# Reading a minibinder series against a plant glutathione transferase

The target is a glutathione transferase from Pentapetalae, possibly one domain of it.

Target sequence: MEQQEKYPPPKSKSRAIVRYYASKNAEHGPNLLGTTLEEKALVDQWLEVESHNFNDMIYGLVLQLEVLPRMGKPTDFKLVQKFVDNLDKVLDVYEERLSKSKYLAGDYYTIADMCHLPGITFLLTGNGFGHLIRERKSVNSWWNDISGRPAWKKVLELMK

Starting binder, 64 residues: MEKIKEEFKRLYDSIRELFNWLIVYLILEEDDGDDDDEIKKIENRAKSVKRKLKRFLSKRKKKR

Predicted structure:
């Protein structure tokens, strides 16, 4: 049963848009949000960690290292180092979690994992940050799993 | 992100928006029963943000 859309989608700058589409798609596609209350809570928890502790650092790195130099503006390398240091700490937490769980929120692939794909791709494609992922056995194994999926390869083609 | 300058907030927000549309595209591609029209809409939104970012880059040439 399709509902008539009365409201605009959530703001595209907010992770809410990701949750909105995952919820909308769950009626006829895979459940990427978790099924039980407990599973949904774990997905929500890891999405919050991803949004605030991982991807916010990535957005900062992209701005400082890719966008600003191309605009002829200086990079703040002290800030870059702060972002990298924060990512290093966050990925230690990920390593421990992923040593005990196949995916961040459990045994199944969810939006909590999906939201990492653009950011880790950035880390692996320049500027010497790939070690943050590759030197962590469980994180690296998890990355190979999620990045090897056909749907992500289609996204990469879109970005070409 | 307390050290991101206010003057760069729009660029930061555009980067966030691009990542979000790519993730939405990924969500739709994971669905075997995907609506091709919906996927195309999301593709166009991602491309639009990418063009906006490129436009910011080209402003350098006009100012200098």
């Amino acid at each position: 049963m399709e509902q008539q859309e009365k409201y605009p989608p959530p703001k595209s700058k907010s992770r809410a848009i990701v949750r909105y589409y995952a919820s909308k798609n769950a009626e006829h596609g895979p459940n990427l949000l978790g099924t039980t209350l407990e599973e949904k809570a774990l997905v929500d928890q890891w999405l919050e960690v991803e949004s605030h502790n991982f991807n916010d650092m990535i957005y900062g790195l992209v701005l400082q290292l890719e966008v600003l130099p191309r605009m002829g503006k200086p990079t703040d390398f002290k800030l870059v180092q702060k972002f990298v240091d924060n990512l290093d700490k966050v990925l230690d937490v990920y390593e421990e979690r992923l040593s005990k769980s196949k995916y961040l929120a459990g045994d199944y692939y969810t939006i909590a994992d999906m939201c990492h794909l653009p950011g880790i791709t950035f880390l692996l494609t320049g500027n010497g940050f790939g070690h943050l992922i590759r030197e962590r056995k469980s994180v690296n194994s998890w990355w190979n799993d999620i990045s090897g999926r056909p749907a992500w390869k289609k996204v990469l083609e879109l970005m070409k | 992100m307390e050290k991101i300058k206010e003057e760069f907030k729009r660029l930061y927000d555009s980067i966030r928006e691009l990542f979000n549309w790519l993730i939405v595209y990924l969500i739709l591609e994971e669905d075997d029963g995907d609506d091709d029209d919906e996927i195309k809409k999301i593709e166009n939104r991602a491309k639009s943000v990418k063009r906006k970012l490129k436009r910011f880059l080209s402003k350098r040439k006009k100012k200098r």

Every structure and every outcome below is a computed prediction, not a measurement, so whether any of these designs really binds is unknown.

## 1. L22Q/L26V

Both swaps sit on the binder's helix 1. Leu22 touches the target's Val155 and Met159, while Leu26 lies against Met114, Ala151, Trp152 and Val155.

The double mutant ranks higher than the start and becomes the best design so far. Gln22 keeps Val155 and Met159 and adds Trp152. Val26 gives up Val155 but reaches Leu117. A plausible reading is that this surface accepts a polar side chain at 22 and a smaller hydrophobic one at 26, though the two effects can't be separated.

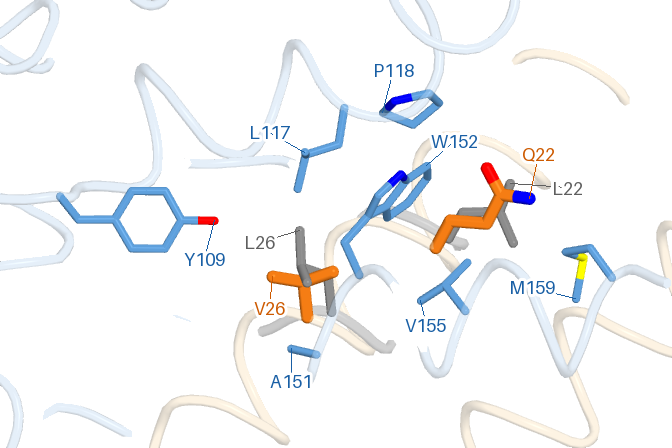
Close-up of L22Q and L26V, old side chains gray, new ones orange and target residues blue: Tyr109, Leu117, Pro118, Ala151, Trp152, Val155 and Met159. Throughout, dashed lines are the polar contacts of just the one model drawn; the text goes by what most predictions agree on, which may be fewer bonds.

## 2. Q22Y/L28Q/E29F

All three positions are on helix 1. Gln22 touches Trp152, Val155 and Met159 of the target. Leu28 makes only marginal contact with Tyr21 and Asn25. Glu29 rests on Ala151 and forms a salt bridge with Lys154.

Predicted binding is far weaker, so the best design so far stays as it was. The binder shifts in its modelled pose. Tyr22 now meets Val155 and Leu158, Gln28 hydrogen-bonds to the backbone of Ala22 and Asn25, and Phe29 lands on Asn25 and His28. Losing the charge pairing with Lys154 probably hurts, but three swaps came together.

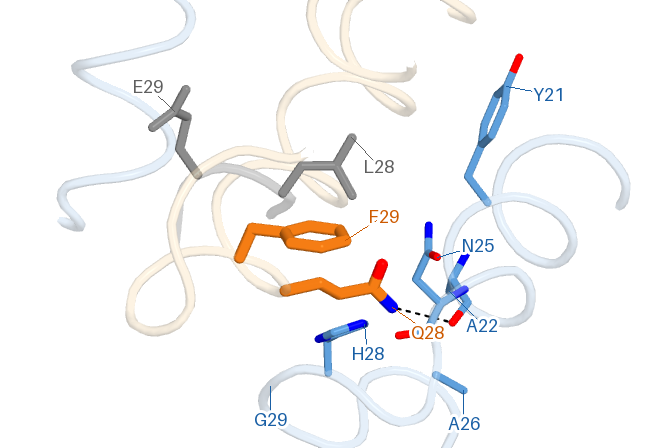
Close-up of L28Q and E29F, with the old binder laid onto the new pose and target residues Tyr21, Ala22, Asn25, Ala26, His28 and Gly29.

## 3. R16K/F19M/K50Y

Arg16 and Phe19 are on helix 1, Lys50 on helix 2. Arg16 hydrogen-bonds to the backbone of the target's Lys13 and lies on Tyr59. Phe19 covers Ile58, Tyr59 and Pro118. Lys50 hydrogen-bonds to the backbone of Met159 and Lys160.

The mutant scores about level with the best design so far, which is kept. Lys16 holds Tyr59 but not the hydrogen bond, Met19 loses only Ile58, and Tyr50 still bonds to the backbone of Met159. The replacements are similar enough in size or polarity that most contacts survive, which may be why little changes.

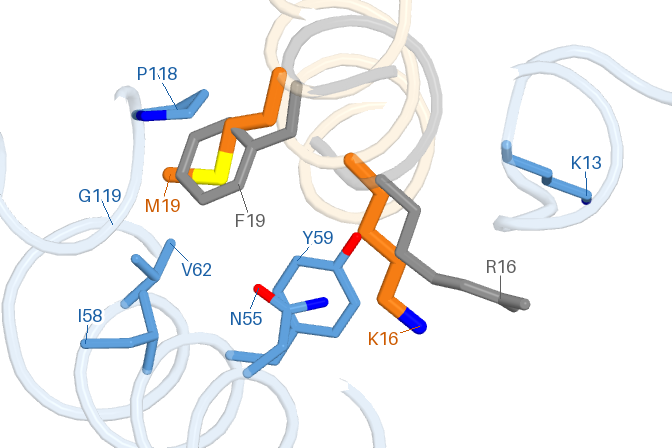
Close-up of R16K and F19M beside target residues Lys13, Asn55, Ile58, Tyr59, Val62, Pro118 and Gly119.

## 4. K9I/R16V/R60E

Lys9 and Arg16 are on helix 1, Arg60 near the end of helix 2. Lys9 sits close to the target's Lys13, a like charge. Arg16 makes the same contacts as before, and Arg60 lies on Met71.

This mutant underperforms in silico and is not carried forward. Ile9 finds no lasting partner on the target, Val16 keeps only Tyr59, and Glu60 moves to Arg70. Elsewhere, the binder's Asp13 loses its salt bridge with Lys13. That lost charge pairing may contribute, but no single swap can be blamed.

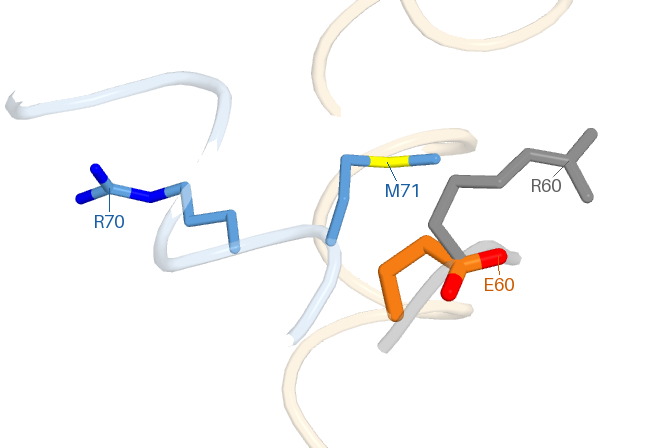
Close-up of R60E, with target residues Arg70 and Met71.

## 5. Q22M/R60L

Here Gln22, on Trp152, Val155 and Met159, and Arg60, on Met71, both become hydrophobic.

The mutant is inferior by the score, and the best design so far is unchanged. Oddly, Met22 touches the same three target residues as Gln22, and Leu60 still touches Met71. The binder's Arg16 does lose its hydrogen bond to the backbone of Lys13, but the contacts don't really explain the drop.

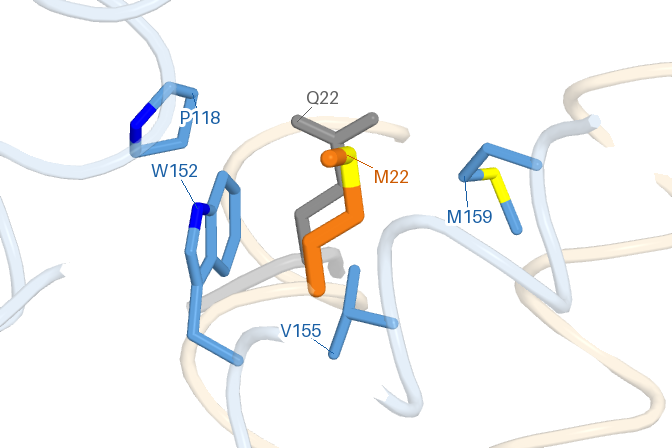
Close-up of Q22M, with target residues Pro118, Trp152, Val155 and Met159.

## 6. F19K/E38K

Phe19 again covers Ile58, Tyr59 and Pro118. Glu38, at the start of helix 2, forms a salt bridge with the target's Lys24.

The computed result is about even, and the best design so far stays in place. Lys19 keeps Pro118, pairs with the target's Glu50 and hydrogen-bonds to Asn55, although Arg15 is a like charge nearby. Lys38 has almost no contact. The new polar partners at 19 plausibly offset the lost aromatic packing.

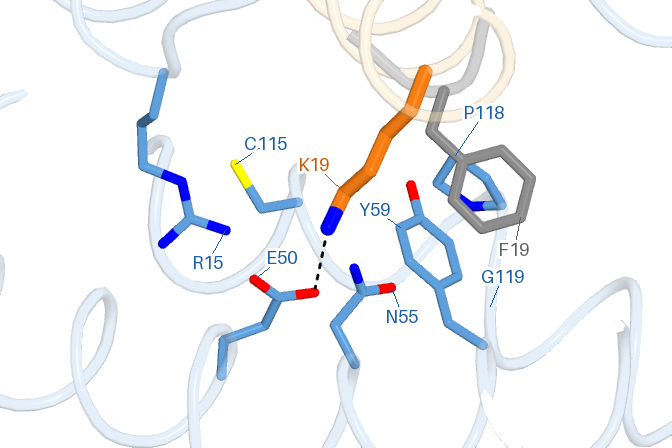
Close-up of F19K, with target residues Arg15, Glu50, Asn55, Tyr59, Cys115, Pro118 and Gly119.

## 7. F8L/L11P/E38D

Phe8 and Leu11 sit on helix 1. Phe8 contacts Leu68, Met71 and Lys73 of the target, and Leu11 contacts Met71. Glu38 still pairs with Lys24.

This mutant outperforms its parent in silico and becomes the best design so far. Leu8 keeps Leu68 and Met71, Pro11 moves to Val67, and Asp38 makes no steady contact. The binder's Glu7 gains a salt bridge with Lys73, and a smaller residue at 8 may leave room for it. Proline inside a helix is usually a risk, so its acceptance here is worth noting, but the gain belongs to the set.

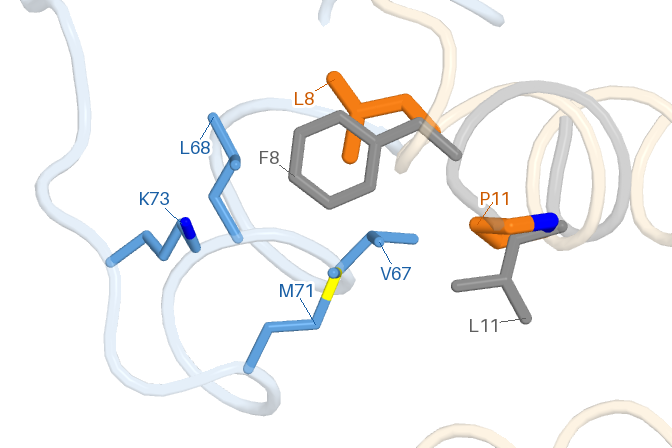
Close-up of F8L and L11P, with target residues Val67, Leu68, Met71 and Lys73.

## 8. I15Y/D31L

Ile15, on helix 1, packs against Tyr59 and Val62. Asp31, in the loop between the helices, touches Asn25.

Predicted binding is weaker, and the swaps are dropped. Tyr15 trades Tyr59 for Glu66 and Val67, while Leu31 spreads over Asn25, Gly29, Pro30 and Leu32. Both swapped residues gain neighbours, so their contacts alone don't account for the loss.

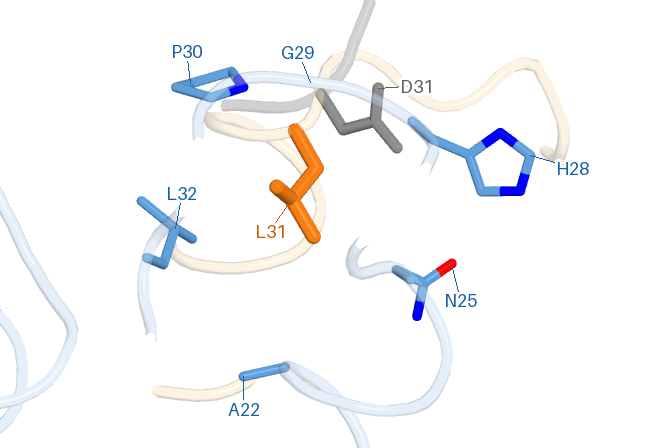
Close-up of D31L, with target residues Ala22, Asn25, His28, Gly29, Pro30 and Leu32.

## 9. D34E/F56P

Asp34, in the loop, only grazes Asn25. Phe56, on helix 2, packs against Met71.

The pair is computed to be unfavorable, and the best design so far stands. Glu34 gains a hydrogen bond to Asn25, but Pro56 has little left of the Met71 contact, and the neighbouring Leu57 loses Val67. The lost aromatic bulk at 56 is the likelier cause, though it isn't isolated.

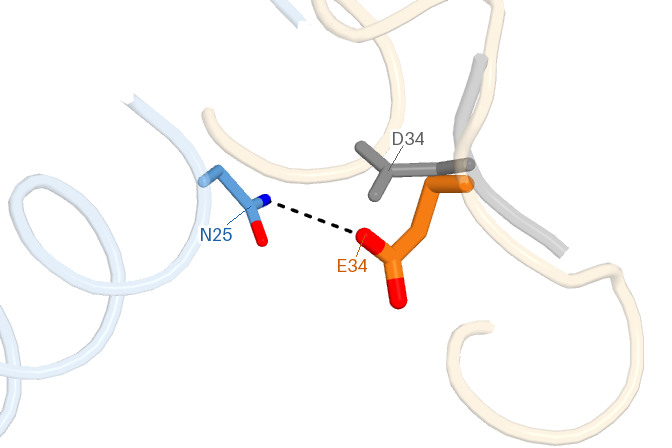
Close-up of D34E, with target residue Asn25.

## 10. Y12F/N20D

Both positions are on helix 1. Tyr12 touches Tyr59 and Leu63. Asn20 hydrogen-bonds to the backbone of Ser12, Lys13 and Ser14 and to Arg15, and packs on Ile17 and Val18.

The mutant ranks lower and is set aside. Phe12 keeps Tyr59 only. Asp20 forms a salt bridge with Arg15 but loses the whole set of backbone hydrogen bonds, a trade that one charge pair probably doesn't repay.

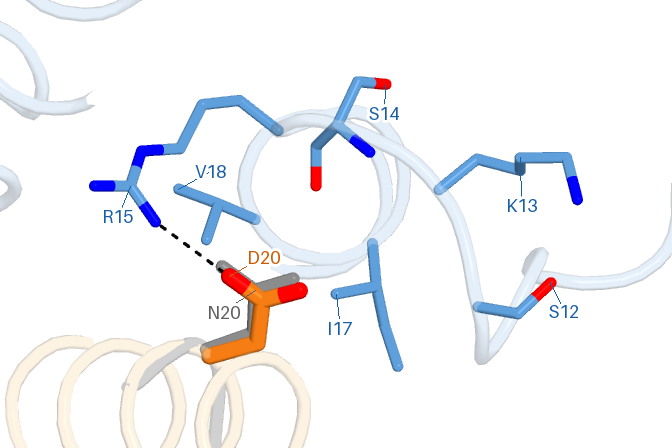
Close-up of N20D, with target residues Ser12, Lys13, Ser14, Arg15, Ile17 and Val18.

## 11. Y12F/I27G

Y12F returns, now with a swap at Ile27 on helix 1, which is surrounded by the target's Val18, Ala22, Leu32 and Ile111.

Predicted binding is far weaker, and the model no longer places the binder reliably, so there are no new contacts to read. Glycine has no side chain to fill that hydrophobic site and also loosens helices, which likely matters here.

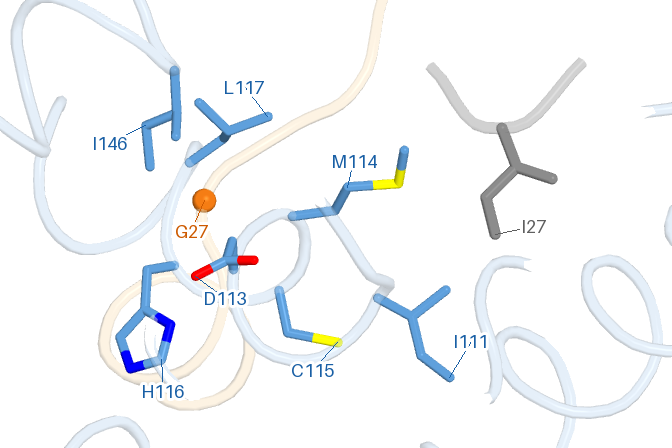
Close-up of I27G, the variant laid onto the earlier design's pose, with target residues Ile111, Asp113, Met114, Cys115, His116, Leu117 and Ile146.

## 12. Y12F/F19M/K50Y

Tyr12 touches Tyr59 and Leu63, Phe19 covers Ile58, Tyr59, Pro118 and Gly119, and Lys50 bonds to the backbone of Met159.

By the score this is a near tie, and the best design so far remains. Phe12 keeps both neighbours, Met19 keeps Tyr59 and Pro118, and Tyr50 keeps its hydrogen bond. The hydroxyl of Tyr12 therefore seems dispensable, which shifts suspicion in mutant 10 towards N20D.

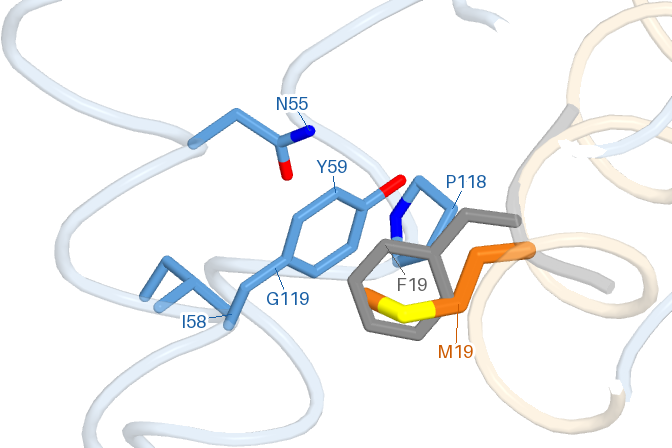
Close-up of F19M, with target residues Asn55, Ile58, Tyr59, Pro118 and Gly119.

## 13. E17F/E30S/D31R

Glu17, on helix 1, hydrogen-bonds to Ser12 and lies by Lys13. Glu30, at the end of that helix, packs on Tyr109, Met114 and Ala151. Asp31 touches Asn25.

The triple mutant ranks far lower and is not kept. The pose shifts, Phe17 has no steady contact, Ser30 hardly reaches the target, and Arg31 still meets Asn25. Swapping an acid for a neutral ring beside Lys13 probably costs something, but the three effects are tangled.

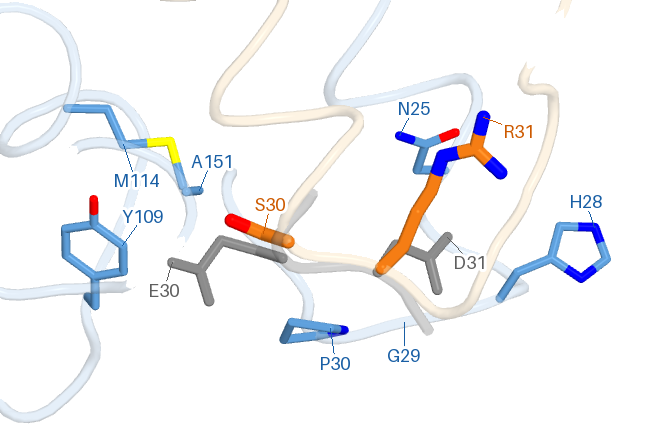
Close-up of E30S and D31R, with target residues Asn25, His28, Gly29, Pro30, Tyr109, Met114 and Ala151.

## 14. E17R/L57N/R64E

Glu17 has the same contacts as above. Leu57, on helix 2, packs on Val67 and Arg70, and Arg64, at the chain's end, only brushes Gly72.

Again the predicted loss is large, and the best design so far is retained. Arg17 still touches Ser12 and Lys13 but without the hydrogen bond, Asn57 keeps only Arg70, and Glu64 contacts nothing steadily. Arginine next to Lys13 puts two positive charges together, a likely penalty, with L57N possibly adding to it.

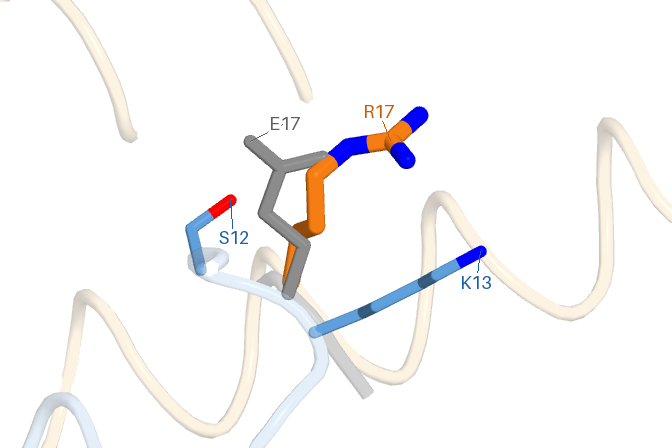
Close-up of E17R, with target residues Ser12 and Lys13.

## 15. D31E/D34G

Both swaps are in the loop, where Asp31 touches Asn25 and Asp34 barely does.

The score hardly moves, so nothing is carried forward. Glu31 adds Pro30 and Leu32 to Asn25, and Gly34 has no steady contact. Since Asp34 contributes little to begin with, its loss is plausibly cheap.

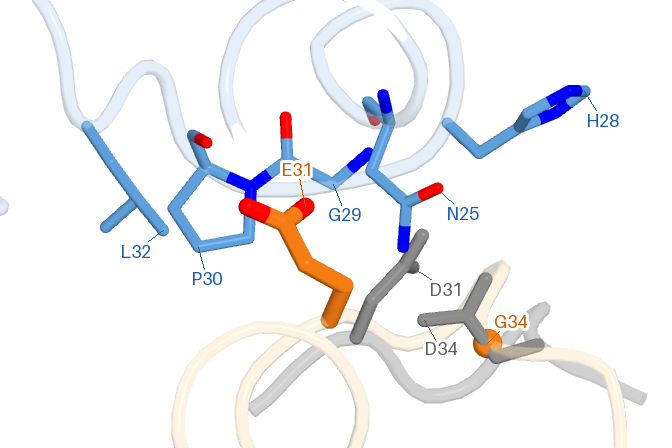
Close-up of D31E and D34G, with target residues Asn25, His28, Gly29, Pro30 and Leu32.

## 16. F19Y/E43D/K61R

Phe19 covers Ile58, Tyr59, Pro118 and Gly119. On helix 2, Glu43 packs on Leu158, and Lys61 just reaches Arg70.

This mutant is computed to be strongly unfavorable and is rejected. Tyr19 keeps Tyr59 and Pro118, Asp43 keeps Leu158, and Arg61 has no steady contact. The binder's Arg45 also loses its hydrogen bond to Tyr21. These changes look too small to explain so large a drop, especially as Met19 holds the same two residues at no clear cost.

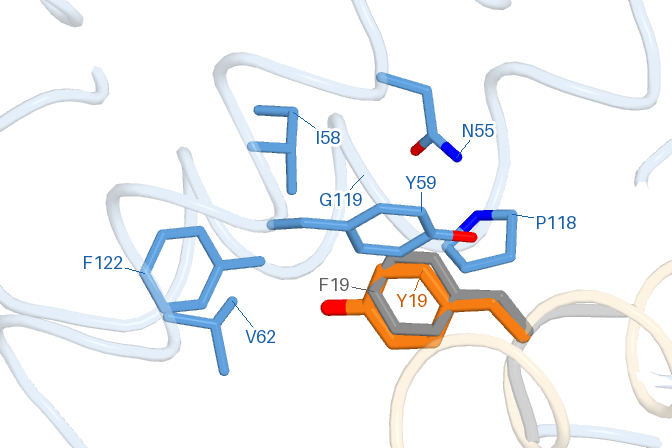
Close-up of F19Y, with target residues Asn55, Ile58, Tyr59, Val62, Pro118, Gly119 and Phe122.

## The final design

The overall best is mutant 7, which carries L22Q, L26V, F8L, L11P and E38D. Its predicted binding is far stronger than the start's.

Final binder sequence: MEKIKEELKRPYDSIRELFNWQIVYVILEEDDGDDDDDIKKIENRAKSVKRKLKRFLSKRKKKR

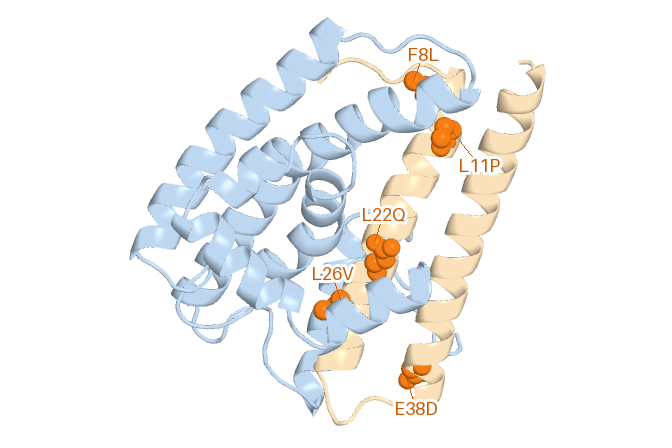
The whole final complex, target pale blue and binder pale orange, with the side chains that differ from the start as orange spheres.

## What this target wants from a binder

The predictions favor a helix 1 that is hydrophobic where it meets the target's hydrophobic patches and polar or acidic where it meets the lysines. Ile27 is the clearest anchor: it needs a bulky hydrophobic side chain, and glycine there is the change to avoid. Val26 and Leu8 suit their sites in the final design, though each arrived with other swaps.

Near the target's Ser12 to Arg15, Asn20 looks best left as asparagine, since aspartate loses the backbone hydrogen bonds. Glu17 should probably stay acidic: phenylalanine and arginine both sit in mutants that fall far, although never alone. Asp13, paired with Lys13, and Glu29, paired with Lys154, fit the same charge logic on thinner evidence.

Position 22 favors glutamine over tyrosine or methionine, with the doubt that both came in combinations. On helix 2, Phe56 and Leu57 appear useful as hydrophobic contacts, and Arg60 does poorly as glutamate or leucine, again only in company.

Other sites are forgiving. Position 12 takes phenylalanine, 50 takes tyrosine, and 19 takes methionine or lysine, while the mutant with tyrosine at 19 drops sharply for unclear reasons. In the loop, glutamate at 31 is tolerated, whereas leucine and arginine appear only in weaker mutants. The salt bridge from position 38 to Lys24 seems expendable.